# Editing a minibinder against 3-hydroxylacyl-ACP dehydratase

The target is 3-hydroxylacyl-ACP dehydratase from Gammaproteobacteria.

Target sequence: MAEQEVIDGERLASLLPHSGAMCLLDKVLSWDERIIHCRAESHRNANNPLRDRGILPIHAGIEYAAQAMAIHGRLCQGQEGGLKIGYLVVLTGVDWYCPRLDDLPEALMIAAERVVAANNGFNYRFSLTHQSKVLLEGQAVVALEEN

Starting binder sequence: YTITLGRNGEATVEPDDTVESHTVTRESENVTIVEVYRKDGTRMPLTFKRDPDSGAWYISPKDPNR

Predicted complex (target, then binder):
């Protein structure tokens, strides 16, 4: 069992190549070798860089999931600050159930779980929820590459 | 359907039977636009952008045709 510790602030930001407003996640609530759970509040920020004319479209949720998967890969690989994980993203079967995120009053919850992948590295099933209601879900493959 | 983004910004779409059509446009070395038009009338515009400060790619849901 891995240690369960909330990761936030500067530690969270250090796990992503993005900075400032492009760091969309607020906290890692828990993680282990199979799954990561994150929280975000940035959908309510007027300066969110993914907003299109004031609206944060539901497909922005894909970037939220991508950041959660990137963080999970960093955590599973250990603290290798100089090693870049390839960001090869394969998206499959994305479904959504609302048109926008910016008007949601509570935090967003992001879950990304590694599932058994047949051939190509780590396959994740991801979901984005608000008040326990799934708004966006799908699968992604993240290939791990040494830089 | 399946969307793949390579490290150099090249993107491909492998459609399935839900897809009416798709486009992939390499707008610049830092911007690749993918649109998937499904047979049910929905479409999914995704822009892959490279952050000039970090060099990292991210996914923008902006609709260039809105």
């Amino acid at each position: 069992m891995a240690e369960q510790e909330v990761i936030d602030g500067e530690r969270l930001a250090s796990l992503l190549p993005h900075s400032g407003a492009m760091c969309l996640l607020d906290k890692v609530l828990s993680w282990d070798e199979r799954i990561i759970h994150c929280r975000a509040e940035s959908h309510r920020n007027a300066n969110n860089p993914l907003r299109d004319r004031g609206i944060l479209p539901i497909h922005a949720g894909i970037e939220y999931a991508a950041q959660a998967m990137a963080i999970h890969g960093r955590l599973c690989q250990g603290q290798e600050g100089g090693l870049k994980i390839g960001y090869l993203v394969v998206l499959t079967g994305v479904d959504w159930y609302c048109p926008r995120l910016d008007d949601l009053p509570e935090a967003l919850m992001i879950a990304a779980e590694r599932v058994v992948a047949a051939n190509n590295g780590f396959n994740y099933r991801f979901s984005l929820t608000h008040q326990s209601k799934v708004l966006l879900e799908g699968q992604a493959v993240v290939a791990l590459e040494e830089n | 359907y399946t969307i793949t983004l390579g490290r150099n910004g090249e993107a491909t779409v492998e459609p399935d039977d839900t897809v009416e059509s798709h486009t992939v446009t390499r707008e610049s070395e830092n911007v690749t636009i993918v649109e998937v038009y499904r047979k049910d009338g929905t479409r999914m515009p995704l822009t892959f952008k490279r952050d000039p400060d970090s060099g990292a790619w991210y996914i923008s849901p902006k609709d260039p045709n809105r």

All structures and binding outcomes here are computed predictions, with nothing measured by experiment.

## Trial 1: Asn30 to Asp and Pro45 to Phe

Changing Asn30 to Asp and Pro45 to Phe in the starting binder is predicted to strengthen binding. Loop position 30 has no lasting target contact with either side chain. In strand 5, Pro45 has none either, while Phe45 only grazes target His59.

Elsewhere, binder Tyr1 gains a hydrogen bond to the backbone of target Val94 and binder Lys62 settles against target Arg51, while the backbone of binder Asp63 loses its hydrogen bond to target Asp52. Replacing proline restores a backbone NH and may let the strand sit more comfortably, but neither edit is tested alone. Both are carried forward in the working design.

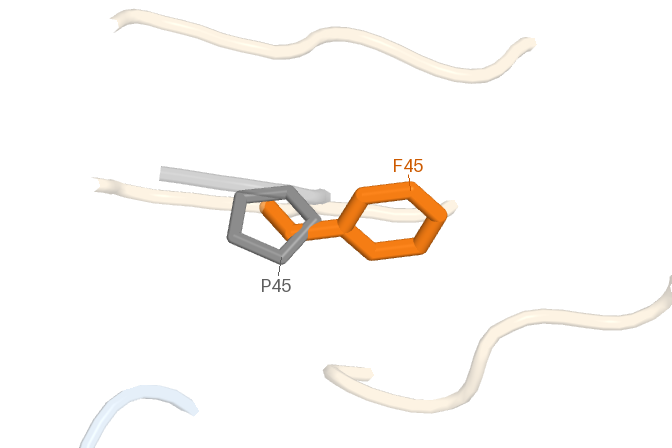
Binder Pro45 to Phe, with the old side chain gray and the new one orange; target residues, blue in close-ups, are too distant to appear here. These views use one predicted model apiece and draw its polar contacts as dashes; some don't hold up in repeat predictions, and the text doesn't count them.

## Trial 2: Leu5 to His and Gly6 to Arg

With binder Leu5 changed to His and Gly6 to Arg, predicted binding is about the same. Both positions lie in strand 1. His5 keeps the backbone hydrogen bond that leucine makes with the backbone of target Val89, an interaction that needs no particular side chain. Arg6, like the glycine before it, finds no stable partner on the target. Neither edit is kept.

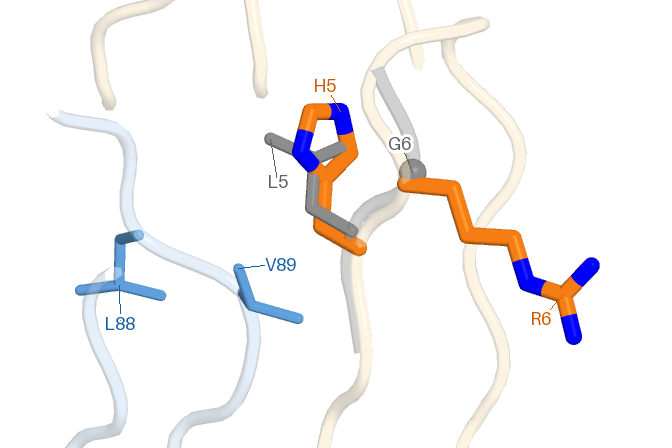
Binder Leu5 to His and Gly6 to Arg, with target Leu88 and Val89.

## Trial 3: Trp57 to Glu

The binder edit Trp57 to Glu is neither favored nor disfavored by the calculation. This strand 6 tryptophan only brushes target His18, and glutamate makes similarly faint contact with target His18 and Tyr87. Trading a large aromatic ring for an acid with so little effect suggests that this side chain contributes little to the interface. The working design retains Trp57.

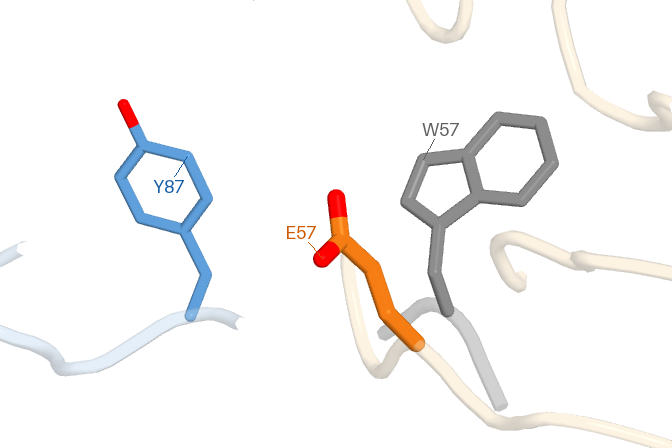
Binder Trp57 to Glu, near target Tyr87.

## Trial 4: Tyr58 to Arg

Predicted binding is far weaker when binder Tyr58 is changed to Arg. From strand 6, tyrosine rests against target His18, Met22 and Leu50, all in loops. The arginine variant cannot be placed with confidence, so its contacts are unknown. A broad aromatic ring plausibly suits this largely nonpolar patch much better than a flexible, charged side chain that is costly to remove from water. Tyr58 stays.

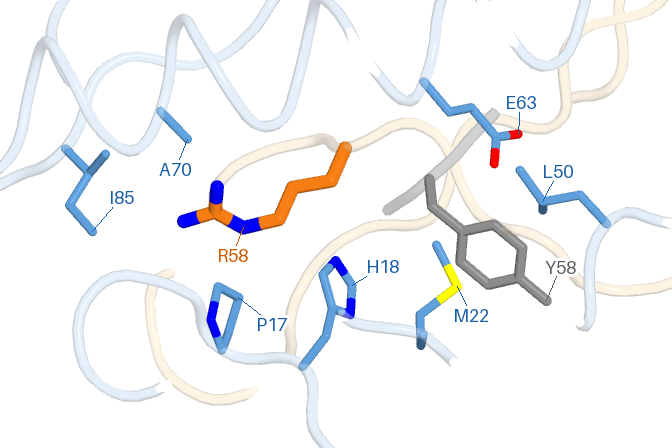
Binder Tyr58 to Arg, among target Pro17, His18, Met22, Leu50, Glu63, Ala70 and Ile85.

## Trial 5: Arg66 to Lys

Changing binder Arg66 to Lys leaves the design about level by the score. At the end of the chain, arginine forms a salt bridge with target Asp52 but also lies near the positive charge of target Arg53. Lysine holds no persistent contact. Losing an attraction and a repulsion together may roughly cancel out. The edit is not adopted.

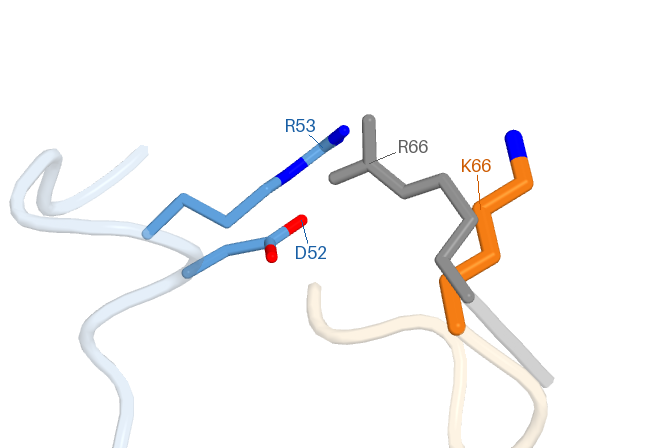
Binder Arg66 to Lys, with target Asp52 and Arg53.

## Trial 6: Tyr1 to Phe

The calculation favors changing binder Tyr1 to Phe. Tyrosine, at the start of the chain, pairs its backbone with that of target Gly93 and also hydrogen-bonds to the backbone of target Val94. Phenylalanine lacks the hydroxyl and loses the Val94 bond, but it keeps the Gly93 pairing and adds a hydrogen bond from its backbone to target Thr92.

Next door, binder Thr2 now hydrogen-bonds to target Thr92 and lies against it, although binder Leu46 loses contact with target His59. Giving up the hydroxyl may free the start of the chain to align better with the target. Phe1 joins the working design.

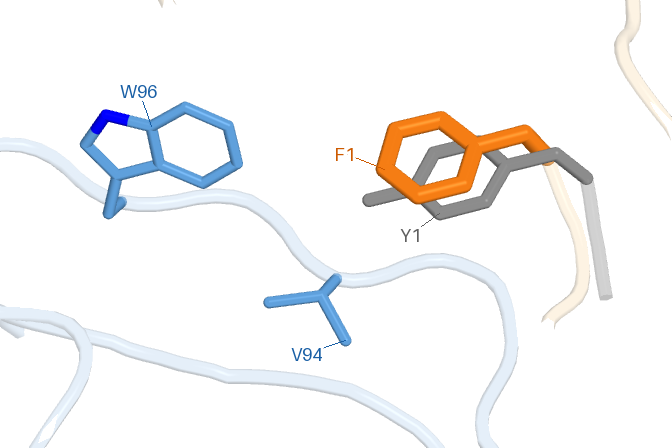
Binder Tyr1 to Phe, with target Val94 and Trp96.

## Trial 7: Ile3 to Gln

The binder edit Ile3 to Gln is predicted to weaken binding greatly. In strand 1, isoleucine engages target Leu91 through both a hydrogen bond between backbones and side-chain packing. Glutamine preserves only the hydrogen bond.

Binder Met44 also loses contact with target Val94, binder Leu46 parts from target Ile62, and a salt bridge between binder Arg38 and target Asp95 disappears. Isoleucine probably supports a hydrophobic cluster that a polar amide cannot maintain. The working design keeps Ile3.

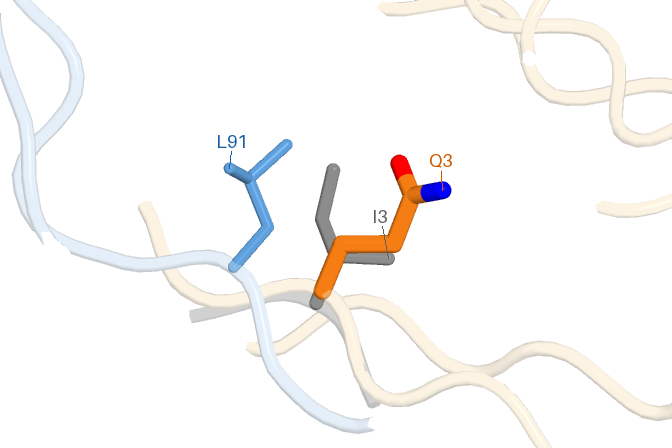
Binder Ile3 to Gln, beside target Leu91.

## Trial 8: Ile3 to Tyr and Lys62 to Ala

A binder combining Ile3 to Tyr with Lys62 to Ala is far inferior by the score. Tyr3 retains both the backbone pairing and the packing with target Leu91, and Ala62, in a loop, still touches target Asp52 as lysine does.

The differences lie elsewhere. Binder Phe1 loses its backbone pairing with target Gly93, binder Met44 leaves target Val94, and binder Arg38 loses its salt bridge with target Asp95. New contacts with target Asp52, His59 and Glu63 do not compensate. The bulky tyrosine may displace its neighbors, which would fit a need for a compact hydrophobic residue here, but the alanine could share the blame. Both edits are discarded.

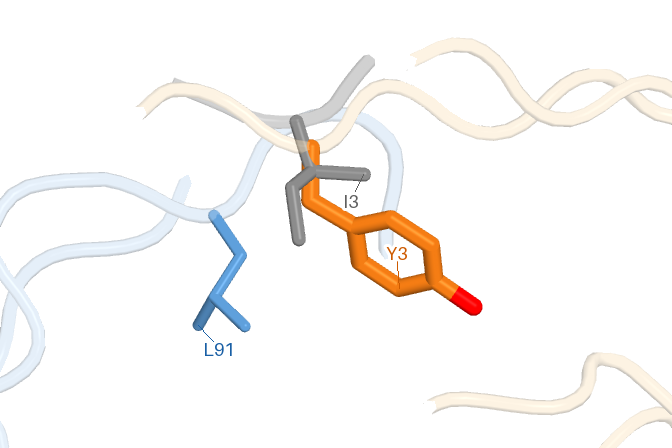
Binder Ile3 to Tyr, beside target Leu91.

## Trial 9: Leu5 to His and Thr23 to Lys

Together, the binder edits Leu5 to His and Thr23 to Lys give stronger predicted binding. In the current working design, Leu5 lies against target Leu88 and Val89. Histidine gives up that packing while keeping the backbone pairing with Val89. Binder position 23, in strand 3, has no lasting target contact before or after.

Binder Lys62 gains a hydrogen bond to the backbone of target Pro49, and the backbone of binder Asp63 regains its bond to target Asp52. Meanwhile, binder Arg38 loses its salt bridge with target Asp95, and binder Ile59 loses contact with target Ile62. These exchanges do not clearly explain the gain. His5 also appears in the neutral trial 2, with a different partner edit and background, so neither edit can take sole credit. Both enter the working design.

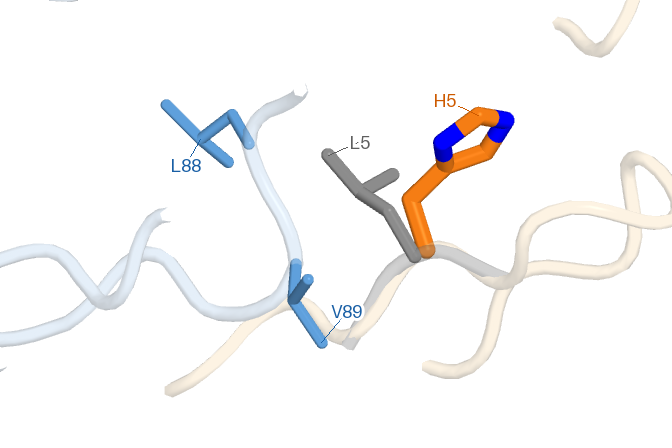
Binder Leu5 to His, with target Leu88 and Val89.

## Trial 10: Pro61 to Thr and Lys62 to Tyr

The calculation strongly disfavors changing binder Pro61 to Thr and Lys62 to Tyr. The loop proline nestles among target Leu50, Pro57, His59 and Ala60. Threonine hydrogen-bonds to the Leu50 backbone but packs against only Pro57 and Ala60.

Binder Tyr62 stays against target Asp52, yet lacks lysine's hydrogen bond to the backbone of target Pro49 and its contact with target Leu50. The loop may need the rigid, nonpolar ring of proline, the reach and amino group of lysine, or both. Neither edit is retained.

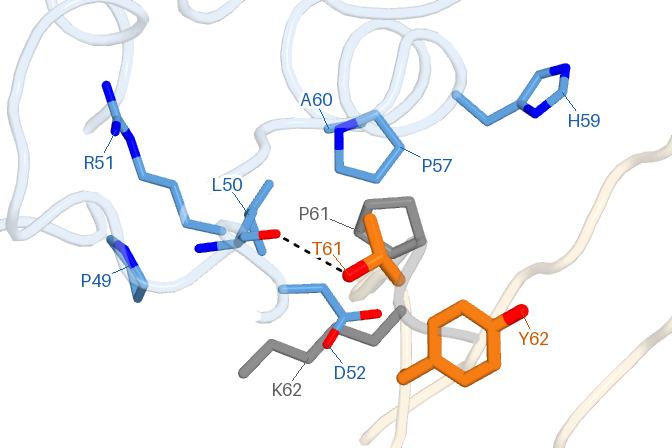
Binder Pro61 to Thr and Lys62 to Tyr, with target Pro49, Leu50, Arg51, Asp52, Pro57, His59 and Ala60.

## Trial 11: Ser60 to His

Changing binder Ser60 to His is predicted to weaken binding. This strand 6 serine only skims target Leu50. Histidine presses against Leu50 and hydrogen-bonds to the backbone of target Pro49, but binder Lys62 loses those very interactions. The larger residue appears to compete with its neighbor for the same site, so its new contacts replace existing ones. Ser60 remains.

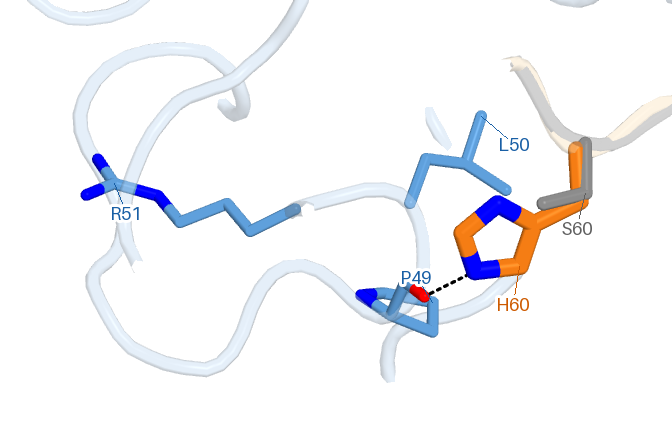
Binder Ser60 to His, with target Pro49, Leu50 and Arg51.

## Trial 12: Thr4 to Ser

Predicted binding is essentially unchanged by the binder edit Thr4 to Ser. Either residue, in strand 1, makes only glancing contact with target Val89 and Val90. The extra methyl group of threonine therefore seems to add little at the interface. The working design stays as it is.

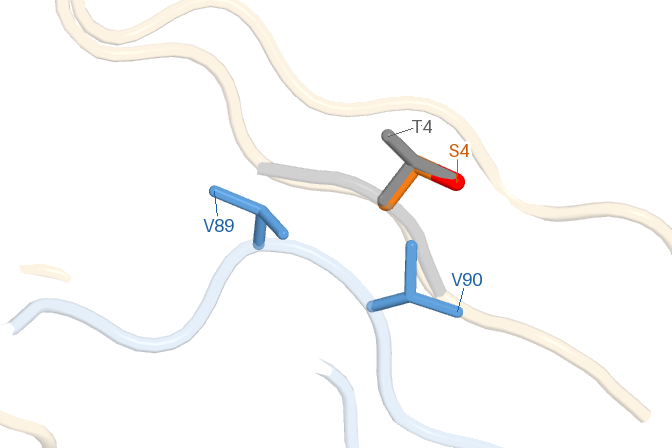
Binder Thr4 to Ser, near target Val89 and Val90.

## Trial 13: Arg38 to Thr

With Arg38 changed to Thr, the binder is much inferior by the score. Arginine reaches from strand 4 to lie against target Trp96, which threonine scarcely reaches. Binder Met44 also loses its packing with target Ile62 and Val94, and new contacts with target His59 and Arg51 do not make up the difference.

A short side chain that branches next to the backbone may unsettle the packing around binder Met44, and that disturbance could matter more than the reduced contact with target Trp96. The edit is dropped.

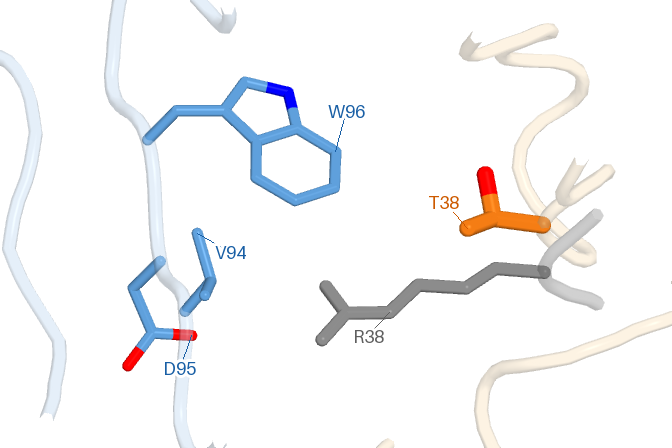
Binder Arg38 to Thr, with target Val94, Asp95 and Trp96.

## Trial 14: Arg7 to Lys and Ser60 to Ala

Pairing the binder edits Arg7 to Lys and Ser60 to Ala makes predicted binding far weaker. Arg7, in the loop after strand 1, lies against target Tyr87 and Glu145 and forms a salt bridge with the latter. Lysine carries the same charge but keeps only the Tyr87 contact, perhaps because it lacks arginine's reach and broad guanidinium group.

Binder Ala60 grazes target Leu50 just as serine does. However, the adjacent binder Pro61 leaves target Pro57, His59 and Ala60 for target Pro49. Either the missing salt bridge or the shifted loop could account for the loss, and the edits' effects cannot be separated. Neither is kept.

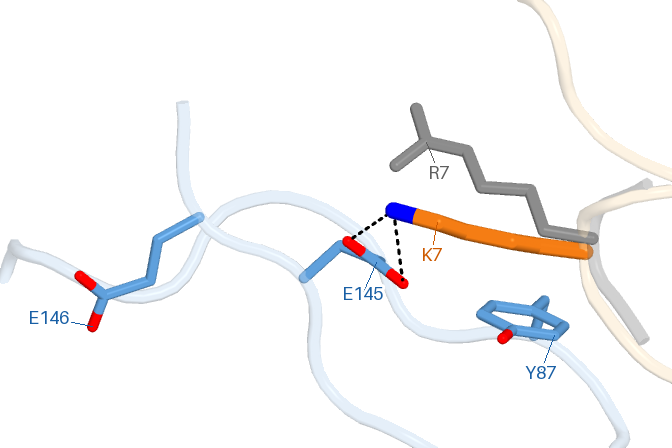
Binder Arg7 to Lys, with target Tyr87, Glu145 and Glu146.

## Trial 15: Met44 to Tyr and Arg66 to Gln

The combination of binder Met44 to Tyr and Arg66 to Gln is heavily disfavored by the calculation. Methionine, in strand 5, fits among target His59, Ile62, Val94 and Trp96. Tyrosine keeps the other contacts but misses Ile62.

Binder Gln66 stays against target Arg53, removes the repulsion between like charges and adds hydrogen bonding to that residue. Since this looks helpful locally, the likelier cause is a rigid ring fitting poorly where flexible methionine adapts, though neither edit is isolated. The working design is unchanged.

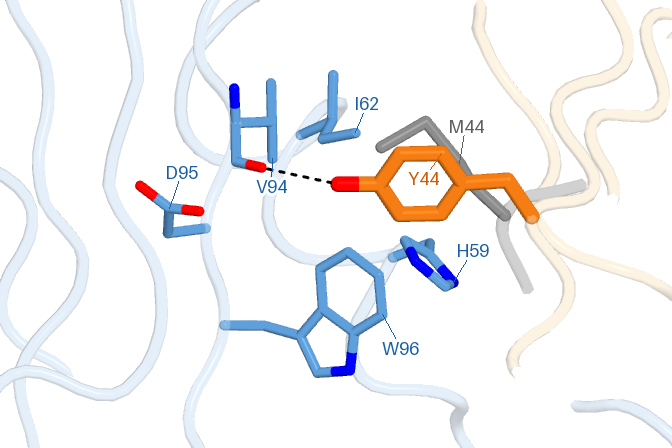
Binder Met44 to Tyr, among target His59, Ile62, Val94, Asp95 and Trp96.

## Trial 16: Arg38 to Gln

Changing binder Arg38 to Gln has little effect on predicted binding. Arginine's packing against target Trp96 dwindles to a light touch, and binder Arg66 no longer rests on target Arg53. Unlike threonine at this position, glutamine leaves the contacts of binder Met44 intact. This suggests that preserving the neighboring cluster matters more than a positive charge or close Trp96 contact. The edit is not carried forward.

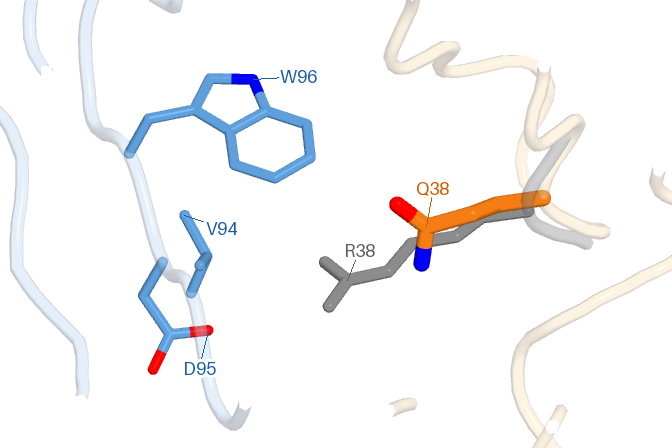
Binder Arg38 to Gln, with target Val94, Asp95 and Trp96.

## The resulting design

The best design overall is the working design from trial 9, carrying Tyr1 to Phe, Leu5 to His, Thr23 to Lys, Asn30 to Asp and Pro45 to Phe. It is far superior to the starting binder by the score, and its interface is predicted with confidence.

Final binder sequence: FTITHGRNGEATVEPDDTVESHKVTRESEDVTIVEVYRKDGTRMFLTFKRDPDSGAWYISPKDPNR

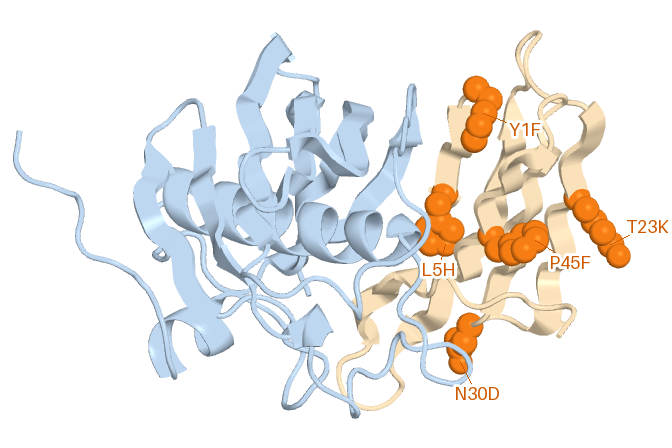
The whole final complex, with the target pale blue, the binder pale orange and side chains that differ from the start as orange spheres.

## What this target wants from a binder

The predictions favor a binder whose opening segment pairs, backbone to backbone, with target Val89, Leu91 and Gly93. Along it, they prefer phenylalanine to tyrosine at binder position 1 and a compact hydrophobic isoleucine at position 3, against target Leu91. Just beyond, binder Arg7 supplies a salt bridge to target Glu145.

They also favor three well-fitted binder side chains: flexible, nonpolar Met44 among target His59, Ile62, Val94 and Trp96; aromatic Tyr58 against target His18 and Met22; and rigid Pro61 among target Leu50, Pro57, His59 and Ala60. In support, a small serine at binder position 60 leaves room for binder Lys62 to reach target Pro49, and a longer side chain, arginine or glutamine, suits binder position 38. Binder His5, Lys23, Asp30 and Phe45 come from favored pairs of edits, so their individual value is unresolved. Binder positions 4, 57 and 66 tolerate the single edits tried.

The predictions argue against glutamine at binder position 3, threonine at 38, arginine at 58 and histidine at 60. With less certainty, because the edits come in pairs, they also discourage tyrosine at 3 or 44, lysine at 7 with alanine at 60, and threonine at 61 with tyrosine at 62. Added hydrogen bonds generally do not improve predicted binding here when they come at the expense of the packing around binder Met44, Pro61 or Lys62.